# Side-chain replacements in a minibinder against ribonuclease VapC

The target was ribonuclease VapC from Alphaproteobacteria.

Target sequence: MVVDTSAIVAILNQEPDALAIAQRLAGKQQILMSAATLMECGTVIVRRYGAAGTAELTGLLARLRVTIVALSAEHAQVGIEAYALYGRGTGHRANLNMGDCFAYALAKTRNLPLLFKGDDFIHTDIEPALKPA

Starting binder sequence: MITLSEIRKAFDKGEVTLDQALDILYELSEKMPESENKEVVLAKLNKLAKFAEENNGGKPENVPDFVWPFLAWVYTLIAVDIFRAEQEQ

This is the structural model for those sequences.
């Protein structure tokens, strides 16, 4: 499965579904994160906790056995297409931002479910790794 | 399994101190298999336990906001390792 920034933020904020997210991360499936998603997640951590928080983020991802996948030209093209279809300014309910498109592109090109929180990706063609209630 | 959100709610109401919250997390960590992850968790819990001891158990008004994201990290690793161990049975 692929992990979006919103899932990591939900854990750090201890949102009500953080335990369900942890349980999904405990599964036997390989866990992937786009390098671009890592950068997005890292800037959120730096903004909230300073540069010292980056070691904690990196340590957590390593302990969760998250594999970082480089952003390819194919991912960039798929992300652009996702933004054109689902992005801000289209009027689409998904209303994806640029960061969402990094996670989308990896999940789409690998044909893998996406682990996310929020009301954006559920309106796209991506399979949710954690089904809504 | 008790959630960190439930512990945080009790803490915010003044029903538990930081050291009491850490005791709950220590108890949960005992369910983790022996591993490098368990060693990391215990080291982080020991660091916060020292902080709580130095601050009279860490009442809500005396605990900095950064503690809870740090505990969220620790709790997540505990939960994931417990769930993984259960699946390997």
């Amino acid at each position: 499965m692929v992990v979006d920034t919103s899932a990591i933020v939900a854990i750090l904020n201890q949102e009500p579904d953080a335990l369900a997210i942890a349980q999904r991360l405990a599964g036997k499936q390989q866990i992937l994160m786009s390098a671009a998603t890592l950068m997005e997640c890292g800037t959120v951590i730096v903004r909230r906790y300073g540069a010292a928080g980056t070691a904690e983020l990196t340590g957590l991802l390593a302990r969760l056995r998250v594999t970082i996948v480089a952003l390819s030209a194919e991912h960039a093209q798929v992300g652009i297409e996702a933004y054109a279809l689902y992005g801000r300014g289209t009027g689409h309910r998904a209303n994806l931002n640029m960061g969402d498109c990094f996670a989308y592109a990896l999940a789409k090109t690998r044909n893998l479910p996406l682990l996310f929180k929020g009301d954006d990706f559920i309106h796209t063609d991506i399979e949710p790794a954690l089904k809504p209630a | 399994m008790i959630t960190l959100s439930e512990i945080r709610k009790a803490f915010d109401k003044g029903e538990v101190t930081l050291d009491q919250a850490l005791d709950i997390l220590y108890e949960l960590s005992e369910k983790m298999p022996e591993s490098e992850n368990k060693e990391v968790v215990l080291a982080k819990l020991n660091k916060l336990a020292k902080f709580a001891e130095e601050n009279n158990g860490g009442k809500p008004e005396n605990v900095p906001d950064f503690v809870w994201p740090f505990l969220a990290w620790v709790y997540t690793l505990i939960a994931v390792d417990i769930f993984r161990a259960e699946q390997e049975q």

All structures and effects were computed, and none was measured experimentally.

## Phe66Arg and Phe70Thr

The starting binder was the first template. In its helix 4, Phe66 had no steady target contact and Phe70 grazed target Glu56. The variant was superior by the score and became the template. Thr70 packed against and hydrogen-bonded to Glu56, while Arg66 brushed target Tyr49. A hydroxyl probably suited the carboxylate better than a phenyl ring, although neither replacement was tested alone.

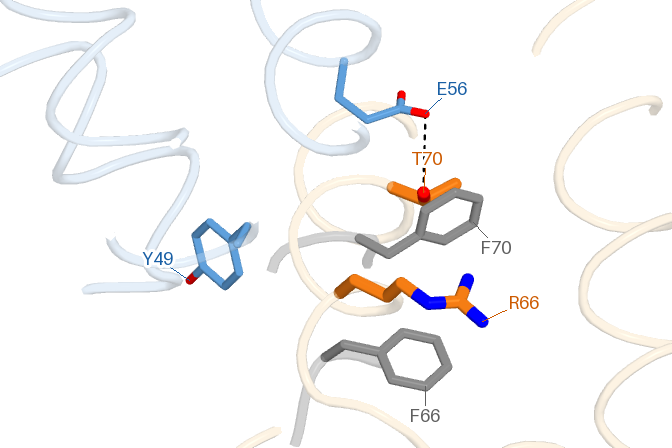
Phe66Arg and Phe70Thr, with old side chains gray, new ones orange, and target Tyr49 and Glu56 blue. Dashes in these pictures mark polar contacts in a single prediction; a bond that most other predictions lack is treated as absent in the text.

## Asn37Glu and Thr76Ile

Asn37, in binder helix 3, hydrogen-bonded to target Arg63, and Thr76, in helix 4, lay against target Ile11 and Leu60. Predicted affinity decreased sharply. The binder shifted, and neither new residue held a steady contact. One or both may have fitted the original orientation poorly.

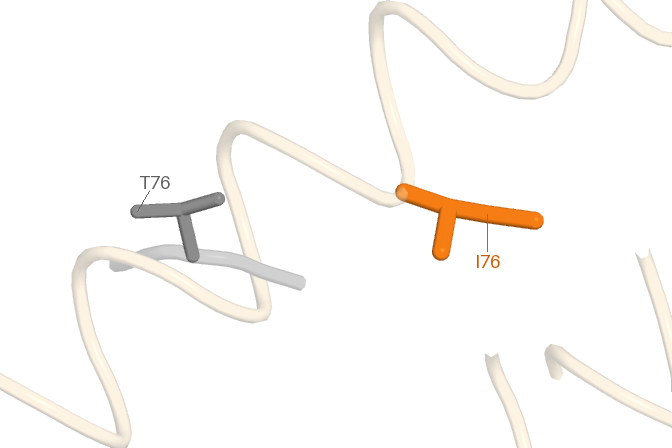
Thr76Ile, with the template superimposed on the variant's pose.

## Arg8Phe and Arg84Ala

Arg8, in binder helix 1, hydrogen-bonded to target Gln14, and Arg84, in helix 4, to the backbone of target Ala26. The pair was predicted to be strongly deleterious. Both new residues only grazed those partners, and binder Phe83 lost contact with Ala26. Removing hydrogen-bond donors was a likely cause.

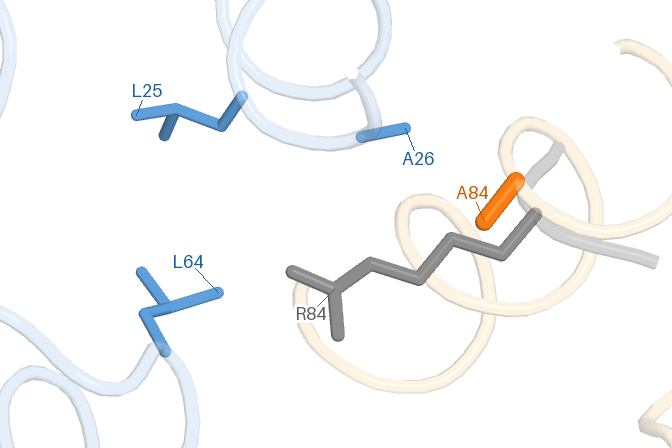
Arg84Ala beside target Leu25, Ala26 and Leu64.

## Ser5Thr and Gln87Glu

Binder Ser5 hydrogen-bonded to the backbone of target Gln14, while Gln87 lightly touched target Ala26 and Gly27. The variant was inferior by the score. Thr5 added a bond to the backbone of target Glu15 and packed against Pro16, and Glu87 just reached target Lys28. These gains did not explain the decline.

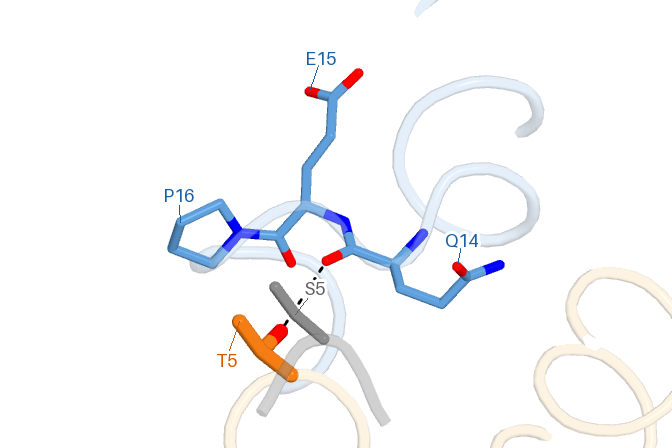
Ser5Thr beside target Gln14, Glu15 and Pro16.

## Thr70Asn and Arg84Gln

Binder Thr70 hydrogen-bonded to target Glu56, and Arg84 to the backbone of target Ala26. The replacements were predicted to strengthen binding, and both entered the template. Each kept its packing but lost the hydrogen bond, while binder Glu88 gained a salt bridge to target Lys28. That ion pair may have outweighed the losses.

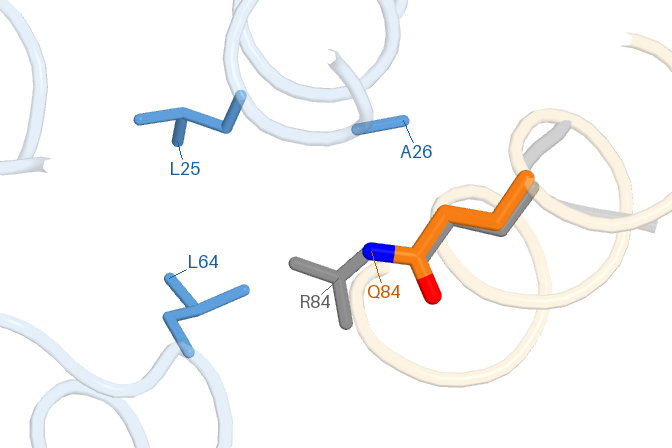
Arg84Gln with target Leu25, Ala26 and Leu64.

## Ser5Thr and Arg8Leu

Binder Ser5 now skimmed the target's Gln14–Pro16 loop, and Arg8 hydrogen-bonded to Gln14 while lying near target Arg48. The variant was far inferior by the score. It could not be placed reliably on the target, so its contacts were unknown. Leucine's inability to replace the side-chain hydrogen bond may have contributed.

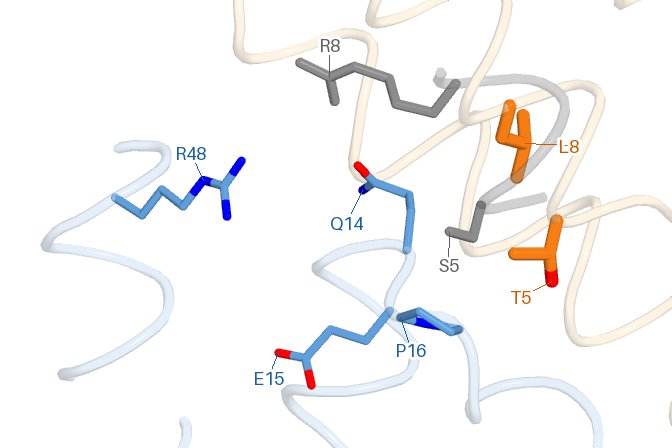
Ser5Thr and Arg8Leu overlaid on the template's pose, with target Gln14, Glu15, Pro16 and Arg48.

## Arg66Met and Ala72Gly

In binder helix 4, Arg66 rested on target Tyr49 and Ala72 on target Leu12. Predicted affinity decreased greatly. Met66 additionally reached target Gly53 and Glu56, but Gly72 lost Leu12, and binder Asp65 lost its salt bridge to target Arg48. Glycine may also have destabilized the helix.

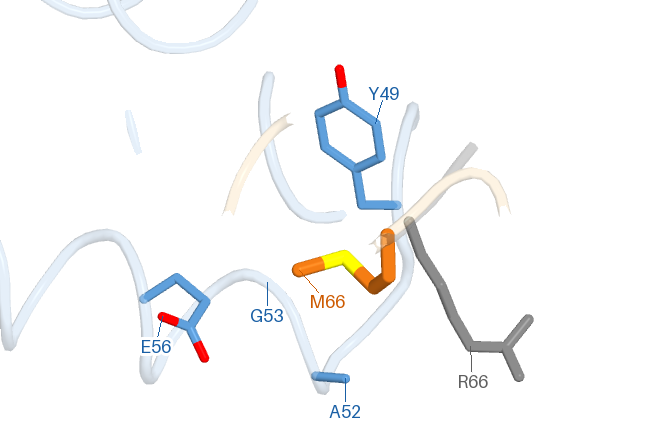
Arg66Met with target Tyr49, Ala52, Gly53 and Glu56.

## Ala72Pro and Gln87Ala

Binder Ala72 contacted target Leu12, whereas Gln87 only brushed target Gln23, Ala26 and Gly27. This combination was predicted to be highly deleterious, and no dependable binding orientation emerged. Proline lacks the amide hydrogen needed within a helix, so distortion of helix 4 was a plausible cause.

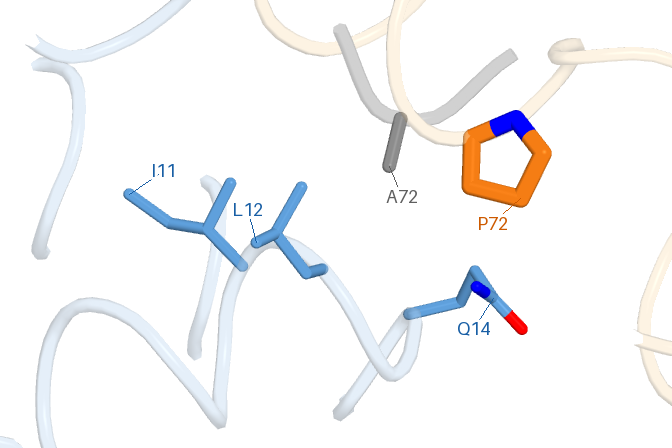
Ala72Pro overlaid on the template's pose, with target Ile11, Leu12 and Gln14.

## Ser5Asn and Asn37Trp

Binder Ser5 lay loosely against the target's Gln14 loop, and Asn37 hydrogen-bonded to target Arg63. The replacements were predicted to weaken binding markedly. Asn5 remained peripheral, while Trp37 covered target Gly59, Ala62 and Arg63 without the hydrogen bond. Binder Arg8 and Asp65 also lost polar links, for which the new contacts apparently did not compensate.

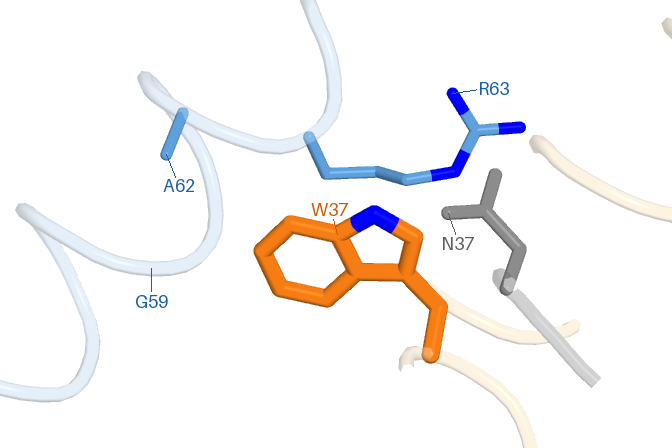
Asn37Trp with target Gly59, Ala62 and Arg63.

## Lys44Tyr and Gln87Tyr

Lys44, in binder helix 3, formed a salt bridge with target Glu56, and Gln87 grazed target Gln23, Ala26 and Gly27. By the score, the variant was much inferior. Tyr87 bonded to the Gln23 backbone and packed against Ala26 and Gly27, but Tyr44 found no steady partner. Losing the ion pair probably cost more than was gained.

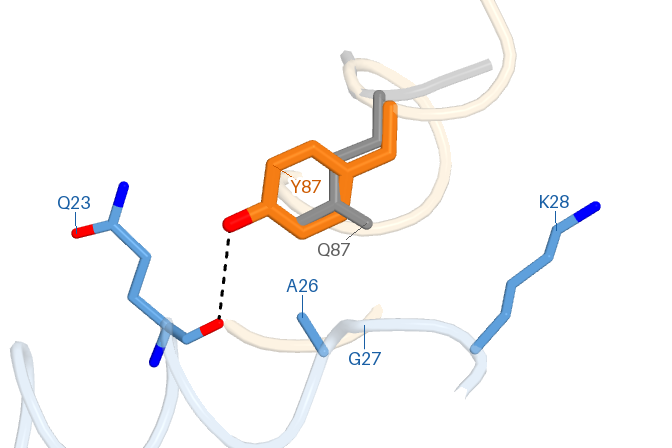
Gln87Tyr with target Gln23, Ala26, Gly27 and Lys28.

## Ala72Ser and Glu88Met

Binder Ala72 touched target Leu12, and Glu88 paired with target Lys28. The change was predicted to be neutral, and the template was retained. Ser72 hydrogen-bonded to target Gln14 and the backbone of Ile11 and Leu12, whereas Met88 made no lasting contact. The new bonds may have offset the lost salt bridge.

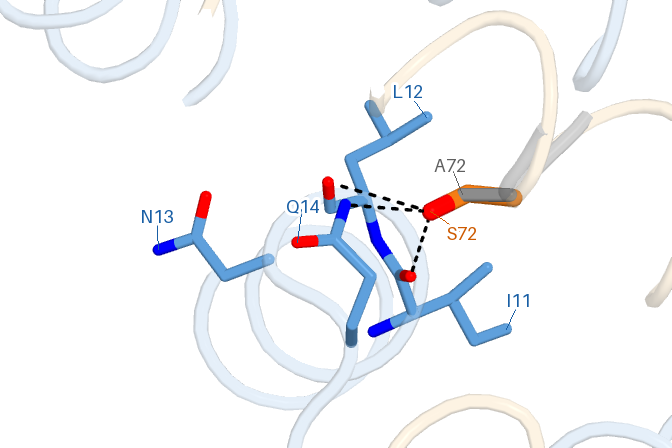
Ala72Ser with target Ile11, Leu12, Asn13 and Gln14.

## Asp65Leu and Phe83Val

Binder Asp65 paired with target Arg48 and touched Tyr49, while binder Phe83 spanned target Leu19, Ala22, Gln23 and Ala26. A large decrease in predicted affinity followed. Leu65 kept only Tyr49, and Val83 only Gln23 and Ala26. Both the missing charge and the smaller nonpolar surface could have contributed.

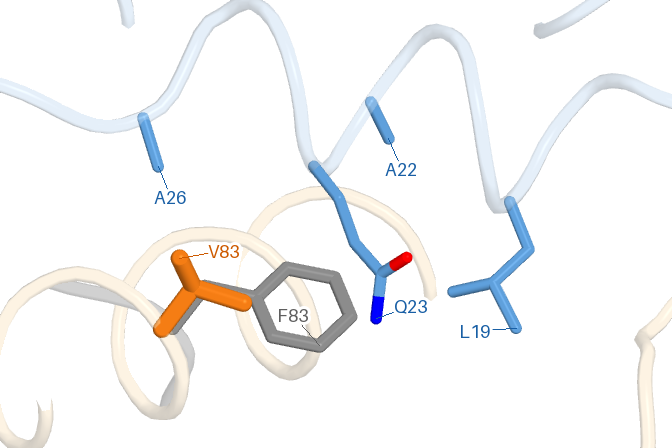
Phe83Val with target Leu19, Ala22, Gln23 and Ala26.

## Asn37Trp and Glu88Gln

Binder Asn37 hydrogen-bonded to target Arg63, and Glu88 formed a salt bridge with target Lys28. The pair was predicted to be strongly deleterious. Trp37 again traded the hydrogen bond for packing, Gln88 disengaged, and binder Asp65 lost target Arg48. Since position 88 had lost its charge in a neutral variant, tryptophan was the likelier cause.

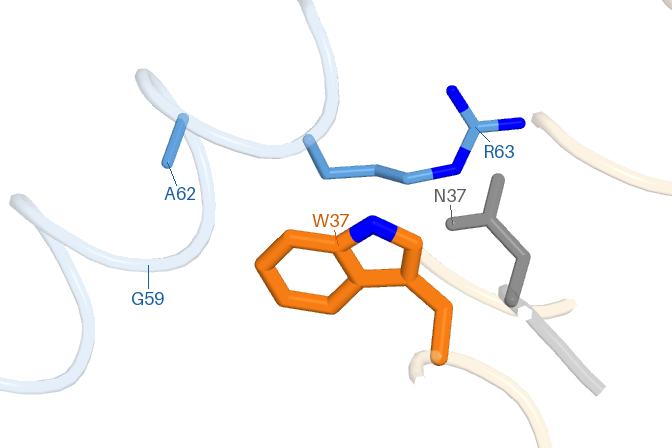
Asn37Trp beside target Gly59, Ala62 and Arg63.

## Glu36Val and Thr76Ile

Binder Glu36 lightly touched target Arg63, and Thr76 sat against target Ile11 and Leu60. Predicted affinity decreased steeply. Val36 had no steady contact, and although Ile76 added target Ala22, the polar links from binder Asn37 and Asp65 disappeared. Both Ile76 variants fared poorly, suggesting a preference for threonine, though neither isolated it.

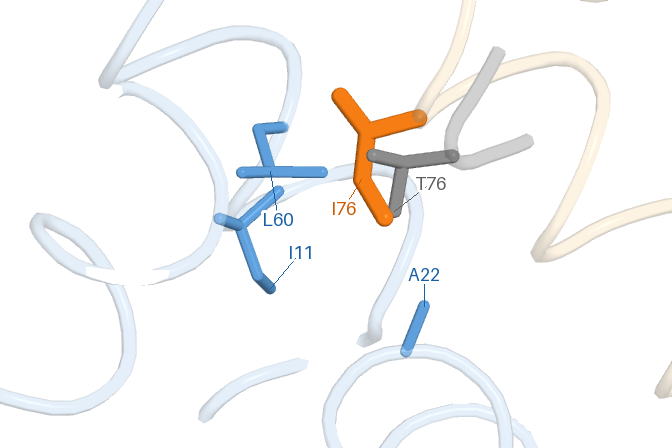
Thr76Ile with target Ile11, Ala22 and Leu60.

## Asn37Asp and Tyr75Leu

Binder Asn37 bonded to target Arg63, and Tyr75 rested on target Leu19. The variant was far inferior by the score and gave no trustworthy model of the complex. Aspartate might have been expected to pair with arginine, but without contacts the result remained unexplained.

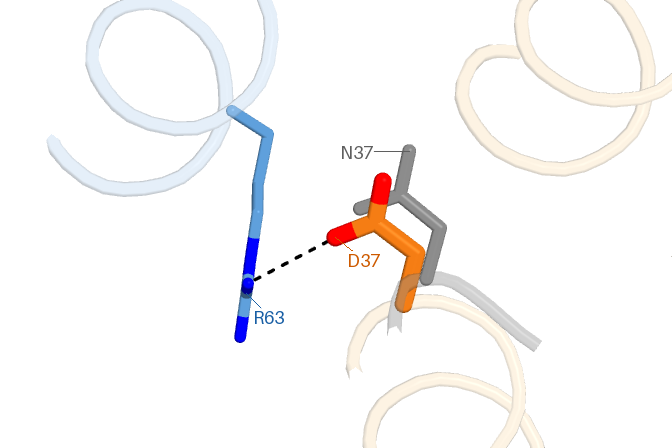
Asn37Asp with target Arg63.

## Trp68Met and Trp73Ser

In binder helix 4, Trp68 contacted target Gln14, and Trp73 covered target Glu56, Gly59, Leu60 and Arg63. Replacing both was predicted to be neutral, leaving the template unchanged. The Met68 backbone hydrogen-bonded to Gln14, and Ser73 to Glu56. Binder Pro69 and Leu77 gained packing against target Gly53 and Leu60, respectively, perhaps compensating for the missing rings.

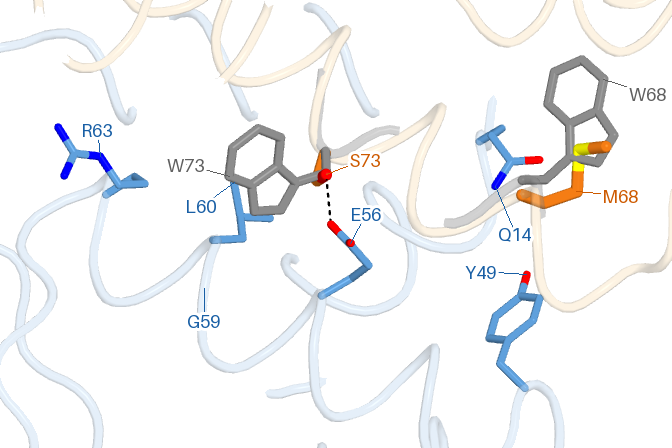
Trp68Met and Trp73Ser with target Gln14, Tyr49, Glu56, Gly59, Leu60 and Arg63.

## Ser5Gln and Arg8Asn

Binder Ser5 skimmed the target's Gln14 loop, and Arg8 hydrogen-bonded to Gln14 itself. These replacements were predicted to weaken binding greatly. Gln5 packed against target Pro16 and Asn8 still bonded to Gln14, so local contacts offered little explanation. The separation of binder Asp65 from target Arg48 and Tyr49 may have mattered more.

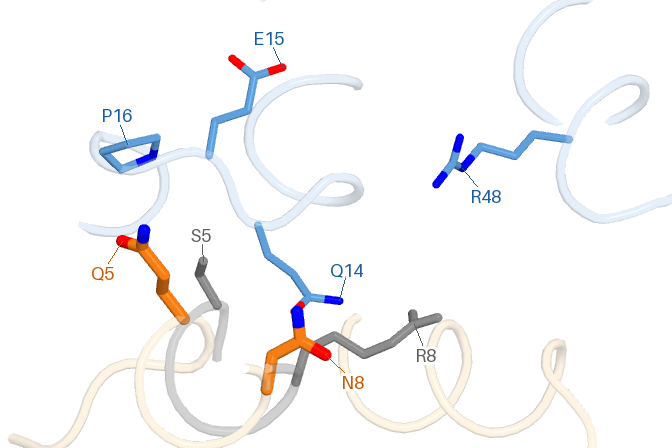
Ser5Gln and Arg8Asn with target Gln14, Glu15, Pro16 and Arg48.

## Asn70Thr and Trp73Ala

Binder Asn70 lay against target Glu56, and Trp73 against target Glu56, Gly59, Leu60 and Arg63. The pair was predicted to be beneficial and entered the template. Thr70 restored the hydrogen bond to Glu56, while Ala73 scarcely reached the target. As with Ser73, binder Pro69 and Leu77 gained contacts with target Gly53 and Leu60. A small residue at 73 probably let its neighbors settle closer, though the two effects were not separated.

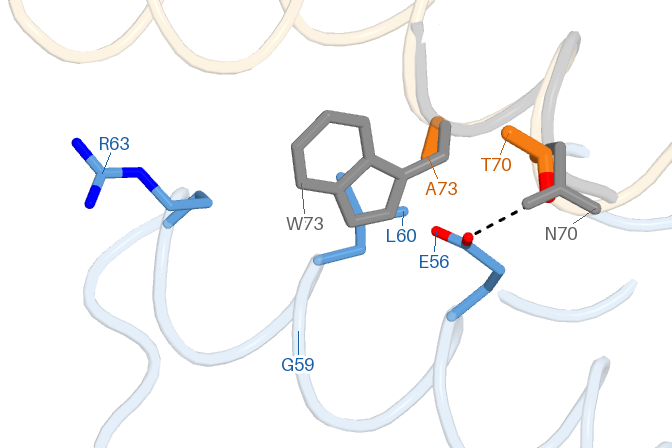
Asn70Thr and Trp73Ala with target Glu56, Gly59, Leu60 and Arg63.

## Val80Leu and Phe83Ile

Binder Val80 fitted against target Ala22, Ala26 and Leu64, and binder Phe83 against target Gln23 and Ala26. Predicted affinity decreased sharply, so the template was kept. Leu80 exchanged Leu64 for Gln23, Ile83 exchanged Ala26 for target Leu19, and binder Arg8, Glu36 and Asn37 lost their polar links. Reshaping this nonpolar patch apparently disturbed distant contacts.

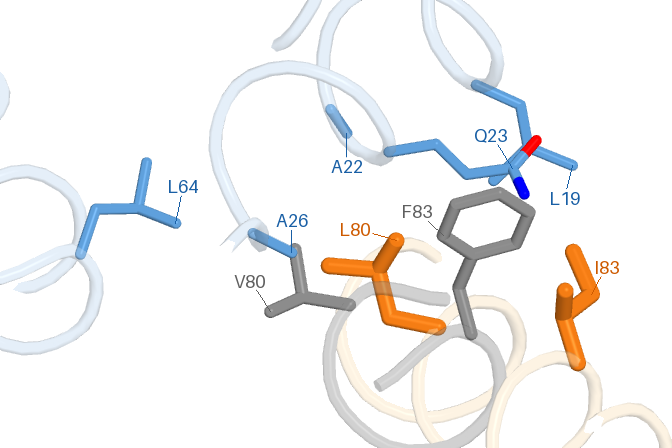
Val80Leu and Phe83Ile with target Leu19, Ala22, Gln23, Ala26 and Leu64.

## Phe66Arg, Phe70Thr, Trp73Ala and Arg84Gln together

The best design carried these four replacements. It was far superior to the starting binder by the score, and its interface was predicted with confidence.

Final binder sequence: MITLSEIRKAFDKGEVTLDQALDILYELSEKMPESENKEVVLAKLNKLAKFAEENNGGKPENVPDRVWPTLAAVYTLIAVDIFQAEQEQ

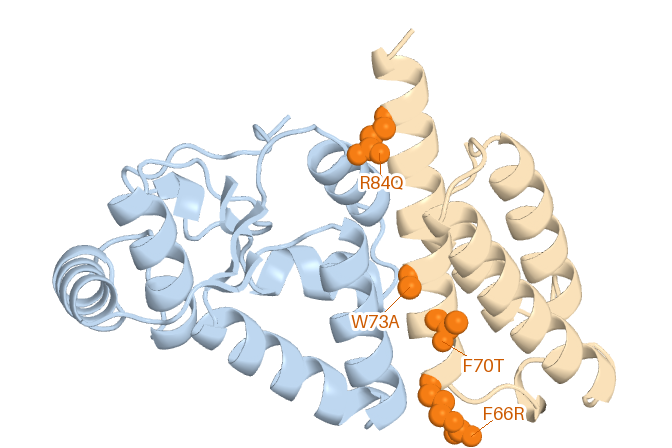
The final complex, with the target pale blue, the binder pale orange and side chains that differ from the start as orange spheres.

## What VapC favored in a binder

The predictions favored an interface carried by binder helix 4, with small or medium side chains at its center: Ala72 against target Leu12, Thr76 against target Ile11 and Leu60, and Val80 against target Ala22, Ala26 and Leu64. Alanine at binder position 73 accompanied additional packing by Pro69 and Leu77. The binder's aromatic Tyr75 and Phe83 covered target Leu19, Gln23 and Ala26.

Around this center, the models favored polar partners: Lys44 and Thr70 for target Glu56, Glu36 and Asn37 for target Arg63, Asp65 for target Arg48, Arg8 for target Gln14, and Gln84 for the backbone of target Ala26.

Because replacements came in pairs, individual preferences remained inferences. The predictions disfavored binders with glycine or proline at 72, tryptophan or an acid at 37, larger aliphatic residues at 76 or 80, no aromatic ring at 75 or 83, or no charge at 8, 44 or 65.